# A minibinder against a Barrientosiimonas family I36 peptidase inhibitor

Target sequence: MKIKTVRRTAAAAAVVGAAATGIALAPGAKADSSFTGPNGYISSSCSGSLINSGRLYSSNGTRHSTAQWRLYYSSSNGGTNCLVLNDNIWGSHDMTAAIRYAYNYNDGAKDSGVFANYAGASNLKNAAGRCIGITVSLTEHDGTVYSYNRESFHCG

Starting binder sequence: MTEEELIEKIKELYDAMLEMSKEEMIELADEFLEEYGEDPQKLNDANFQFNSEHAEEYMEELKDDPEKLQDLKEANYYLVAKLMDKV

Predicted structure:
């Protein structure tokens, strides 16, 4: 059995102040559970401006202490929404960052695996004037799943 | 403060913690939050960037001192959890 796929951080991201959360996949890492539809893609970082962020919650409503999802918007490619889920702590977790057109689970991007720092960046293009949805999750080492799901928002 | 300036302060923070007990690390983290935590999202962004680039270095340096390594991980957890309560 293999214990694999550690997401490695990009060395040059934050000092410049643009796209500062850029994190590259580790060399040789595989994103086996990745999915991309016609208007989705996965990148090493998000471009554009941060337009929203939030937290993850267990089924009982307990908020995860450190994990944060971040959503960016760029006017490129007919409007691109870019999602990243930051772990914000040391150590690897099973994580998912998925973005899509609202209620359309067949078009968008999903990045899922065991990551050290972040899941994503999951991008959805041609989204200007359209509603989008996201799903993010992190499984703690004790097996507790923390998540956030939004079916429709950011419709401008 | 710029994110780059905050990253330098974060380096100083973690380097200082290497010589401390866990209780002293937590006290220092509280002082750090008081002094540099007026923009919690910006400070968290700087801490995330620092840890993404350098956390493996601390973990390798401390591989033969698992108690200190655990204490430092808990101090980082404490800092981030406090910041996330403020965003």
């Amino acid at each position: 059995m293999k214990i694999k796929t550690v997401r490695r951080t990009a060395a040059a991201a934050a000092v410049v102040g643009a796209a500062a959360t850029g994190i590259a996949l580790a060399p040789g890492a595989k994103a086996d559970s990745s999915f991309t539809g016609p208007n989705g893609y996965i990148s090493s970082s998000c471009s554009g401006s941060l337009i929203n962020s939030g937290r993850l919650y267990s089924s009982n409503g307990t908020r995860h202490s450190t994990a944060q999802w971040r959503l960016y918007y760029s006017s490129s490619n007919g409007g691109t929404n870019c999602l990243v889920l930051n772990d914000n702590i040391w150590g690897s977790h099973d994580m998912t960052a998925a973005i899509r057109y609202a209620y359309n689970y067949n078009d968008g991007a999903k990045d899922s695996g065991v990551f050290a720092n972040y899941a994503g960046a999951s991008n959805l293009k041609n989204a200007a004037g359209r509603c989008i949805g996201i799903t993010v999750s992190l499984t703690e080492h004790d097996g507790t799943v923390y998540s956030y799901n939004r079916e429709s928002f950011h419709c401008g | 403060m710029t994110e780059e300036e905050l990253i330098e302060k974060i380096k100083e923070l973690y380097d200082a913690m290497l010589e401390m007990s866990k209780e002293e690390m937590i006290e220092l983290a509280d002082e750090f939050l008081e002094e540099y935590g007026e923009d919690p999202q910006k400070l968290n962004d700087a801490n995330f960037q620092f840890n993404s680039e350098h956390a493996e270095e601390y973990m390798e340096e401390l591989k033969d001192d698992p108690e200190k390594l655990q204490d430092l991980k808990e101090a980082n957890y404490y800092l981030v959890a406090k910041l996330m309560d403020k965003v």

Every structure and effect reported here comes from a computational prediction of the interface, not from measurement.

## Around target Trp90 and Asn88

Trial 1 makes Leu72Trp in the starting binder, the first template. Predicted affinity is much lower. Leu72, on binder helix 4, rests against Trp90 in a target loop, and the mutant has no reliable pose. A second indole ring may be too bulky here.

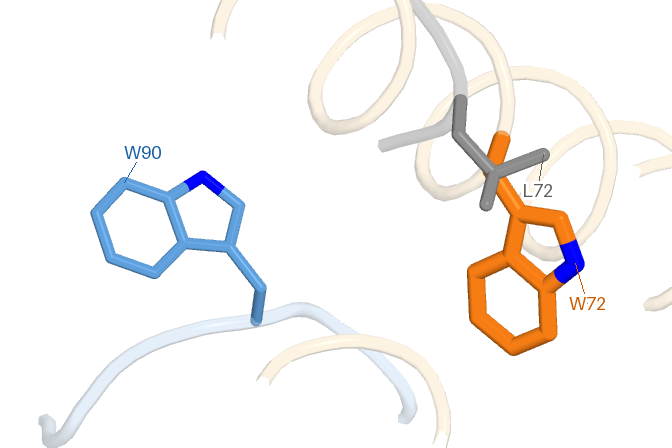
Leu72Trp beside target Trp90, with the old side chain gray, the new one orange and target residues blue. Each close-up shows one of several predicted models, with close polar atoms joined by dashes; the discussion ignores those that don't recur across predictions.

Trial 2, Ala55Ser/Val80Met, is predicted to bind much better and becomes the template. Both positions keep their partners: target Trp90 for Ser55, and target Thr66 and Asn88 for Met80. Binder Tyr14 and Phe50 now meet Trp90, and binder Asn76 hydrogen-bonds to its backbone. Binder Asn51 and Lys73 stop packing against it, and binder Gln41 loses its hydrogen bond to target Gln68. The longer methionine may seat the binder differently, but this trial cannot separate the two mutations.

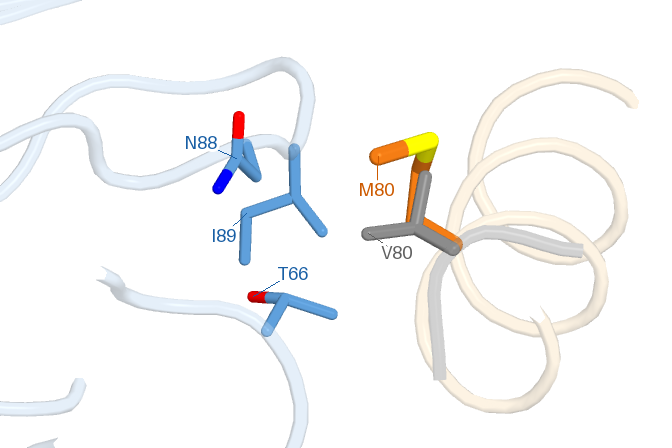
Val80Met with target Thr66, Asn88 and Ile89.

## Helix 3 and the target strands

With Asn44Tyr/Met59Glu in trial 3, predicted affinity decreases sharply. In the template, binder Asn44 only grazes target Gln68, Arg70 and Asn88, while binder Met59 lies against target Trp90. The mutant cannot be placed confidently. Either a large ring near the strands or a charge beside the indole could be responsible.

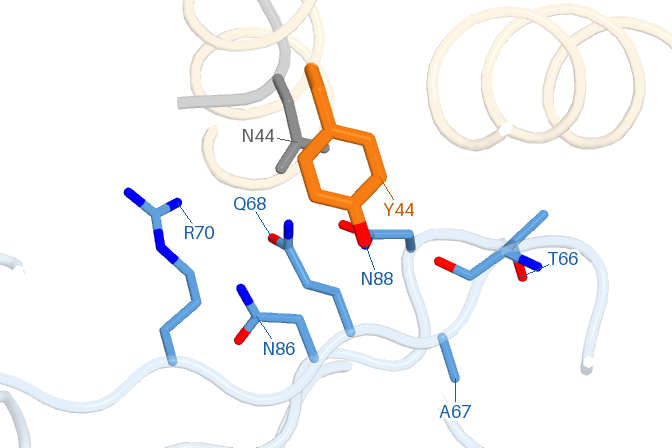
Asn44Tyr overlaid on the template pose, near target Gln68, Arg70 and Asn88.

Trial 4, Asp45Gln, is predicted to weaken binding. Binder Asp45 forms a salt bridge with target Arg70, whereas the neutral glutamine hardly reaches target Arg70 and Tyr72. The negative charge appears to matter.

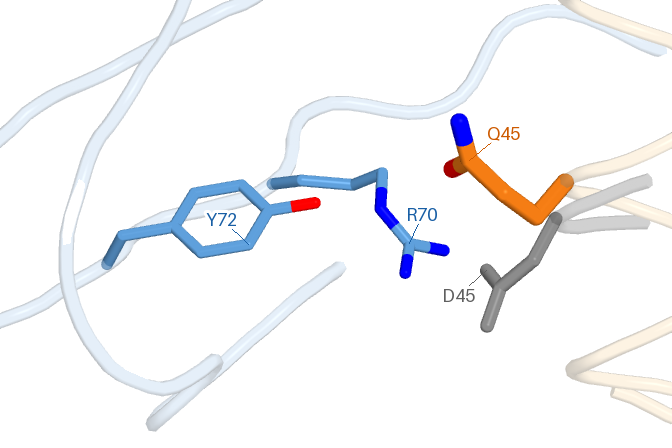
Asp45Gln with target Arg70 and Tyr72.

Trial 5 combines Phe48Tyr/Leu72Phe, and predicted affinity is far lower. The template sets Phe48 against target Asn86, Asn117 and Tyr118, and Leu72 against target Trp90. No dependable pose emerges for the mutant. An aromatic ring at 72 may again cause crowding, though the new hydroxyl at 48 could contribute.

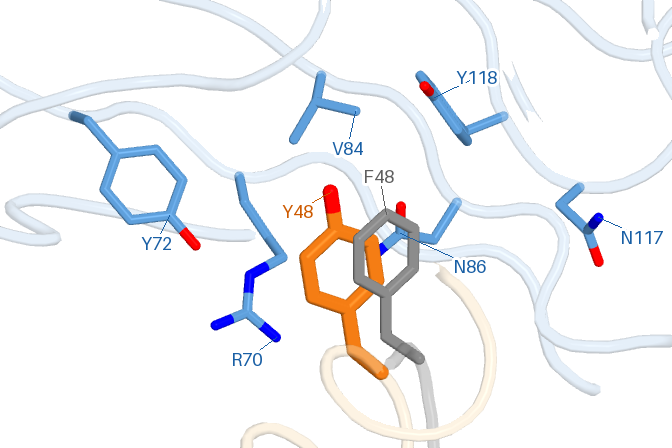
Phe48Tyr among target residues including Asn86, Asn117 and Tyr118.

## The Trp90 loop and the Ser65 patch

In trial 6, Lys73Leu increases predicted affinity and is carried forward. The binder's lysine has no consistent target contact, but leucine packs against target Trp90. A branched hydrocarbon probably covers the indole better than a flexible, charged chain.

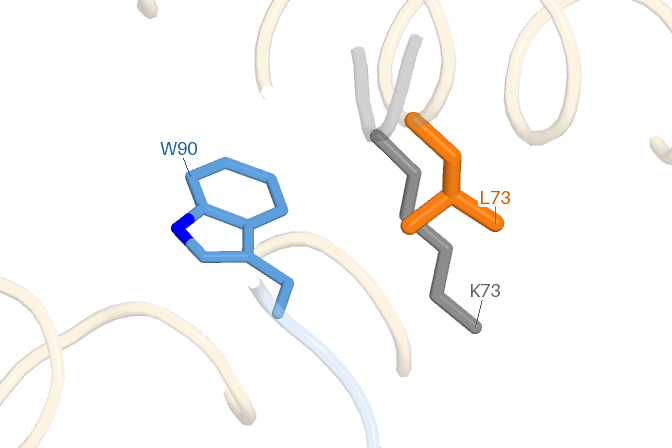
Lys73Leu beside target Trp90.

Trial 7, Ser52Ala/Ser55Leu, is predicted to bind much worse. Binder Ser52 touches target Val6 and binder Ser55 touches target Trp90, while the mutant's placement is uncertain. Leucine may overfill the space beside the indole, although the loss of the hydroxyl at 52 is not tested separately.

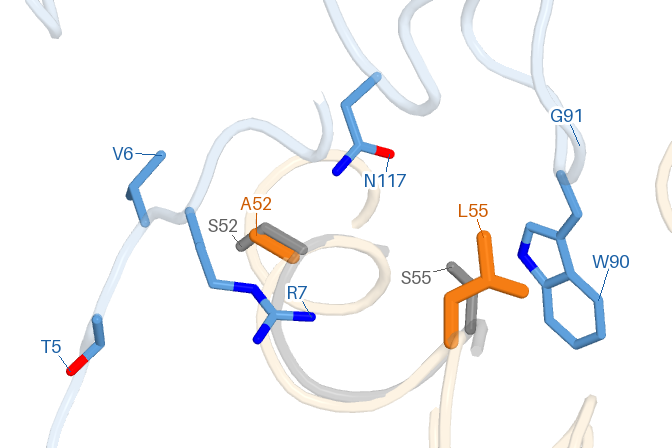
Ser52Ala/Ser55Leu overlaid on the template pose, near target Val6, Trp90 and Asn117.

Trial 8 introduces Tyr77Val/Met84Ser, and predicted affinity decreases greatly. Binder Tyr77 hydrogen-bonds to target Ser65 and packs against it and Ile89. Binder Met84 lies across target Thr66, Gln68 and Asn88, with a backbone hydrogen bond to target Arg55. The mutant lacks a reliable pose, plausibly because the shorter side chains leave helix 4 with too little contact.

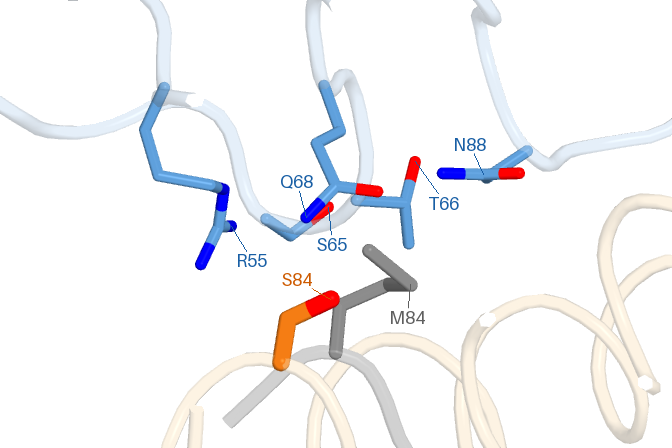
Met84Ser with target Arg55, Ser65, Thr66, Gln68 and Asn88.

Trial 9, the reversion Ser55Ala, leaves predicted affinity about the same, and the template keeps serine. Either small residue packs against target Trp90, so the hydroxyl seems dispensable. This points to Val80Met as the main source of the gain in trial 2.

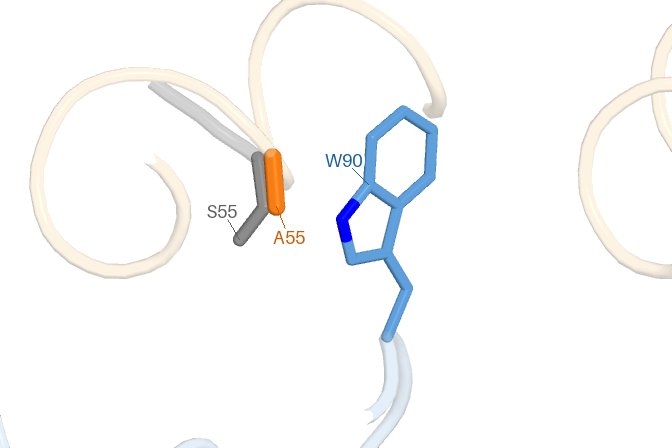
Ser55Ala beside target Trp90.

For Ser55Leu/Met84Gln in trial 10, predicted affinity is much lower. Binder Ser55 sits against target Trp90, and binder Met84 against target Thr66, Gln68 and Asn88, but the replacements cannot be positioned with confidence. Leu55 is shared with trial 7, which supports crowding without excluding a cost from the polar glutamine.

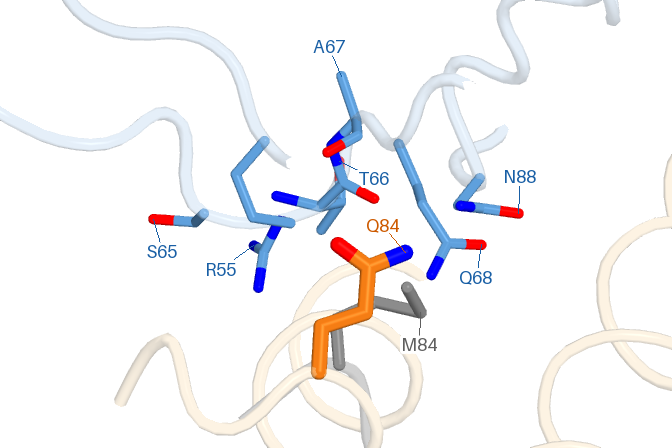
Met84Gln overlaid on the template pose, near target Arg55, Thr66, Gln68 and Asn88.

## Target Arg70, Asn86 and Trp90

Trial 11, Asp45Glu/Glu53Trp, is predicted to bind worse. Glutamate at 45 preserves the salt bridge to target Arg70, and tryptophan at 53 packs against target Lys4, which the original glutamate only brushes. These contacts do not explain the loss.

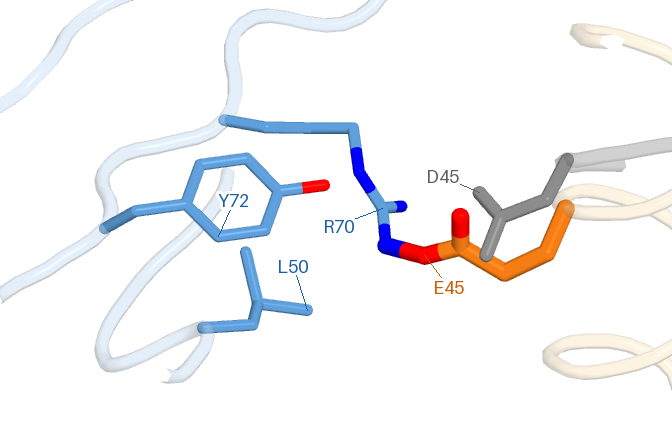
Asp45Glu with target Leu50, Arg70 and Tyr72.

Trial 12 makes Phe48Tyr alone, and predicted affinity decreases. The ring still meets target Asn86 and Tyr118 but loses target Val6 and Asn117, perhaps shifting to accommodate its hydroxyl. The loss is smaller than in trial 5, suggesting that Leu72Phe adds a cost there.

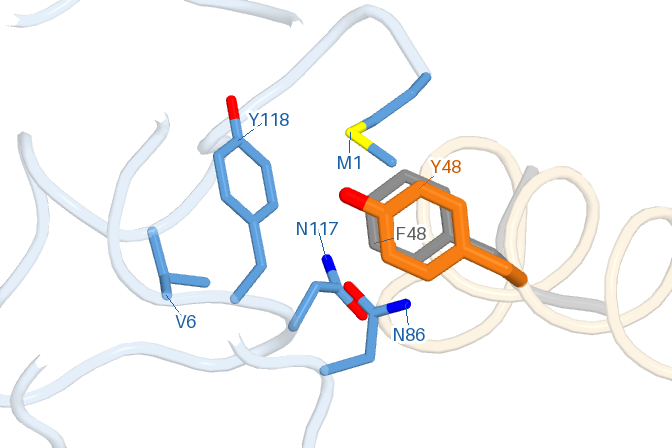
Phe48Tyr with target Val6, Asn86, Asn117 and Tyr118.

With Asp45Glu/Leu72Ile in trial 13, predicted affinity is essentially unchanged, and neither mutation is kept. Glutamate retains the salt bridge to target Arg70, and isoleucine, the same size as leucine, still contacts target Trp90. Unless the two effects cancel, both are tolerated, making Glu53Trp the likelier liability in trial 11.

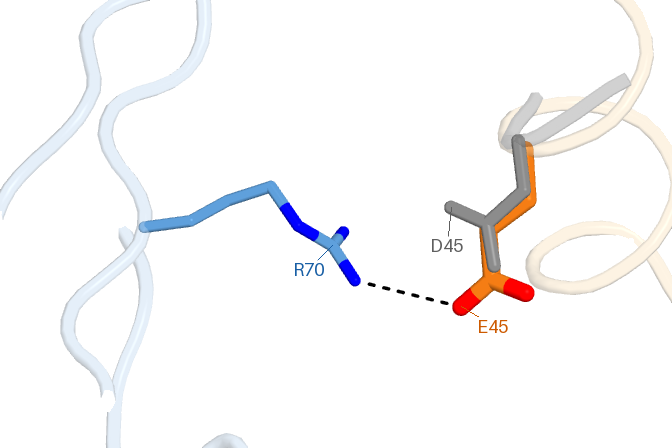
Asp45Glu beside target Arg70.

Trial 14, Tyr14Arg/Tyr58Phe, is predicted to weaken binding greatly. Both binder tyrosines, on helices 1 and 3, lie against target Trp90, and the mutant yields no trustworthy pose. Exchanging a ring for a charge at 14 may disrupt this enclosure, but the missing hydroxyl at 58 could also matter.

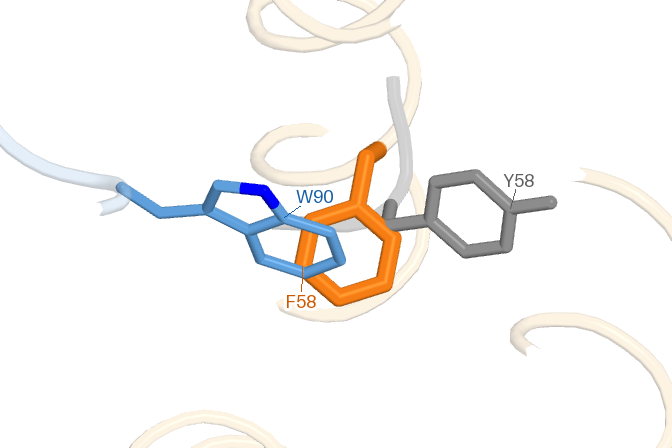
Tyr58Phe overlaid on the template pose, beside target Trp90.

Trial 15 pairs Gln41Glu/Leu73Val, and predicted affinity is lower. Binder Gln41 only skims target Gln68 and Arg70, whereas glutamate forms a salt bridge with Arg70. Binder Asn44, Ala81 and Met84 also gain contacts with target Gln68, Ser65 and Arg55, respectively. However, the shorter valine scarcely reaches target Trp90, and binder Phe50 loses its packing there. Reduced cover of the indole may outweigh the gains.

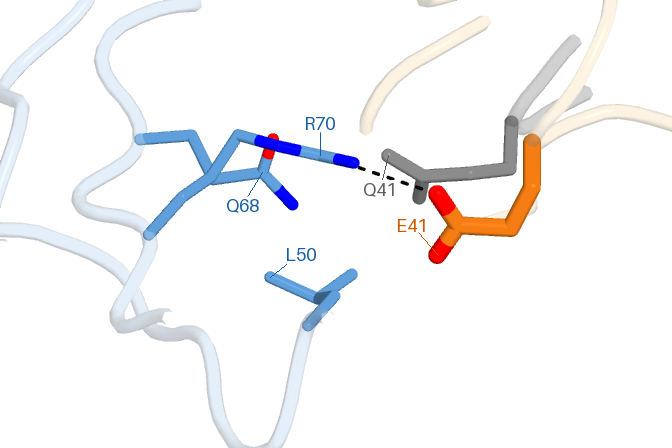
Gln41Glu with target Leu50, Gln68 and Arg70.

## Around the target's Ala116–Tyr118 loop

In trial 16, Phe48Ile/Ser52Val is predicted to strengthen binding, and the pair enters the template. Isoleucine keeps only target Asn86 of the phenylalanine's partners. Position 52 trades target Val6 for target Ile3, Asn117 and Tyr118, and binder Asn44 gains a hydrogen bond to target Arg70. Valine seems to take over surface vacated by the ring, so the mutations may work together; neither is tested alone.

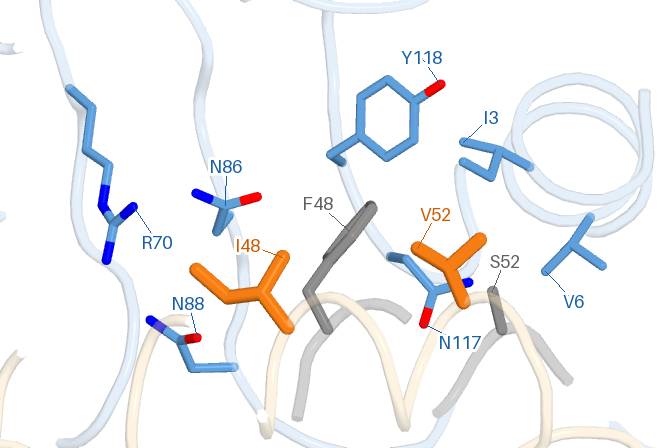
Phe48Ile/Ser52Val with target Ile3, Val6, Asn86, Asn117 and Tyr118.

Trial 17, Glu56Arg/Asp85Met, has far lower predicted affinity. In the template, binder Glu56 touches target Ala116, and binder Asp85 forms a salt bridge with target Arg63. The mutant has no dependable placement. Methionine cannot make that bridge, and the charge reversal at 56 may add to the loss.

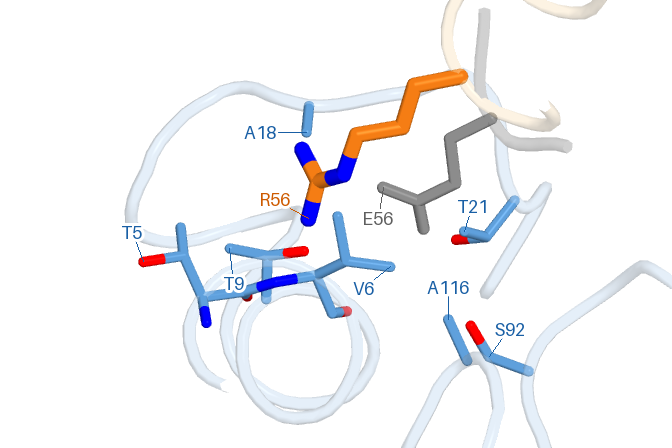
Glu56Arg overlaid on the template pose, near target Val6, Ser92 and Ala116.

Trial 18 makes Tyr14Trp/Asn51Asp, which is predicted to bind much worse. Aspartate at 51 keeps the hydrogen bond to target Trp90, but tryptophan at 14 loses the tyrosine's packing there and finds no steady partner. The pose shifts, separating binder Phe50 from target Trp90 and binder Met59 from target Gly91. Either the larger ring or the new charge could unsettle the pocket.

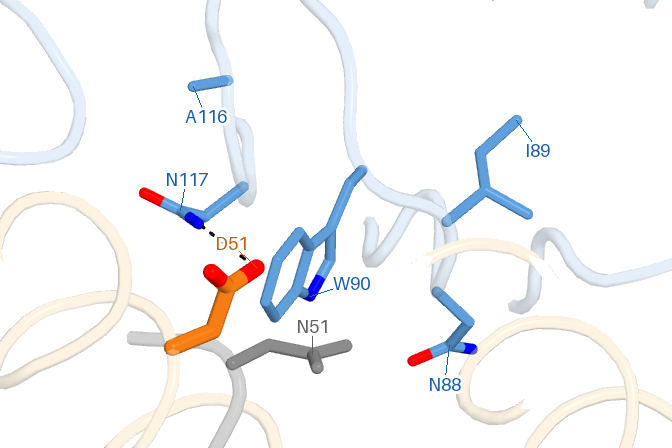
Asn51Asp with target Asn88, Trp90, Ala116 and Asn117.

## The whole interface

The best design is the template from trial 16, carrying Phe48Ile/Ser52Val/Ala55Ser/Lys73Leu/Val80Met. It is predicted to bind much better than the starting binder, and its interface is modelled with confidence.

Final binder sequence: MTEEELIEKIKELYDAMLEMSKEEMIELADEFLEEYGEDPQKLNDANIQFNVEHSEEYMEELKDDPEKLQDLLEANYYLMAKLMDKV

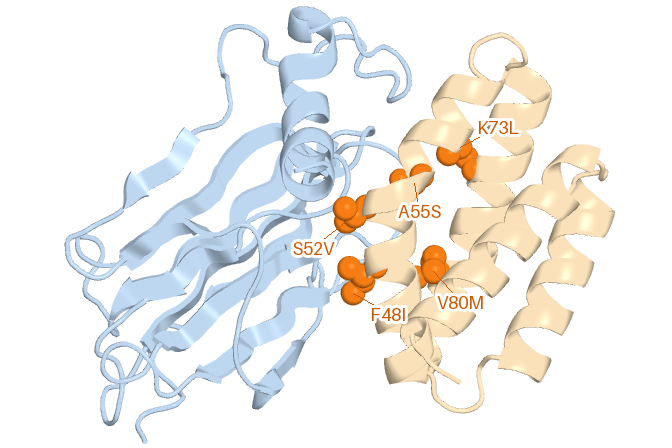
The final complex, with the target pale blue, the binder pale orange and side chains that differ from the start as orange spheres.

The predictions favor a close-fitting, largely nonpolar pocket around target Trp90. Binder Tyr14, Phe50, Tyr58, Met59, Leu72 and Leu73 line it, while Asn51 and Asn76 supply hydrogen bonds. Serine or alanine suits position 55, leucine or probably isoleucine suits 72, and leucine has the reach needed at 73.

Beside this pocket, the predictions favor long, flexible methionines at binder positions 80 and 84 over target Thr66 and Asn88, and the branched binder pair Ile48 and Val52 against target Asn86, Ile3, Asn117 and Tyr118. An acidic residue at 45 is preferred opposite target Arg70. The best design also pairs binder Asn44 with target Arg70 and Asn88, binder Tyr77 with target Ser65, and binder Asp85 with target Arg63.

Single mutations argue against tryptophan at 72, tyrosine at 48 and neutral glutamine at 45. Paired mutations, where the cause is less certain, warn against leucine at 55, tryptophan at 53, replacing Tyr14, shortening 73, 77 or 84, removing the acids at 56 and 85, and placing new charges around target Trp90.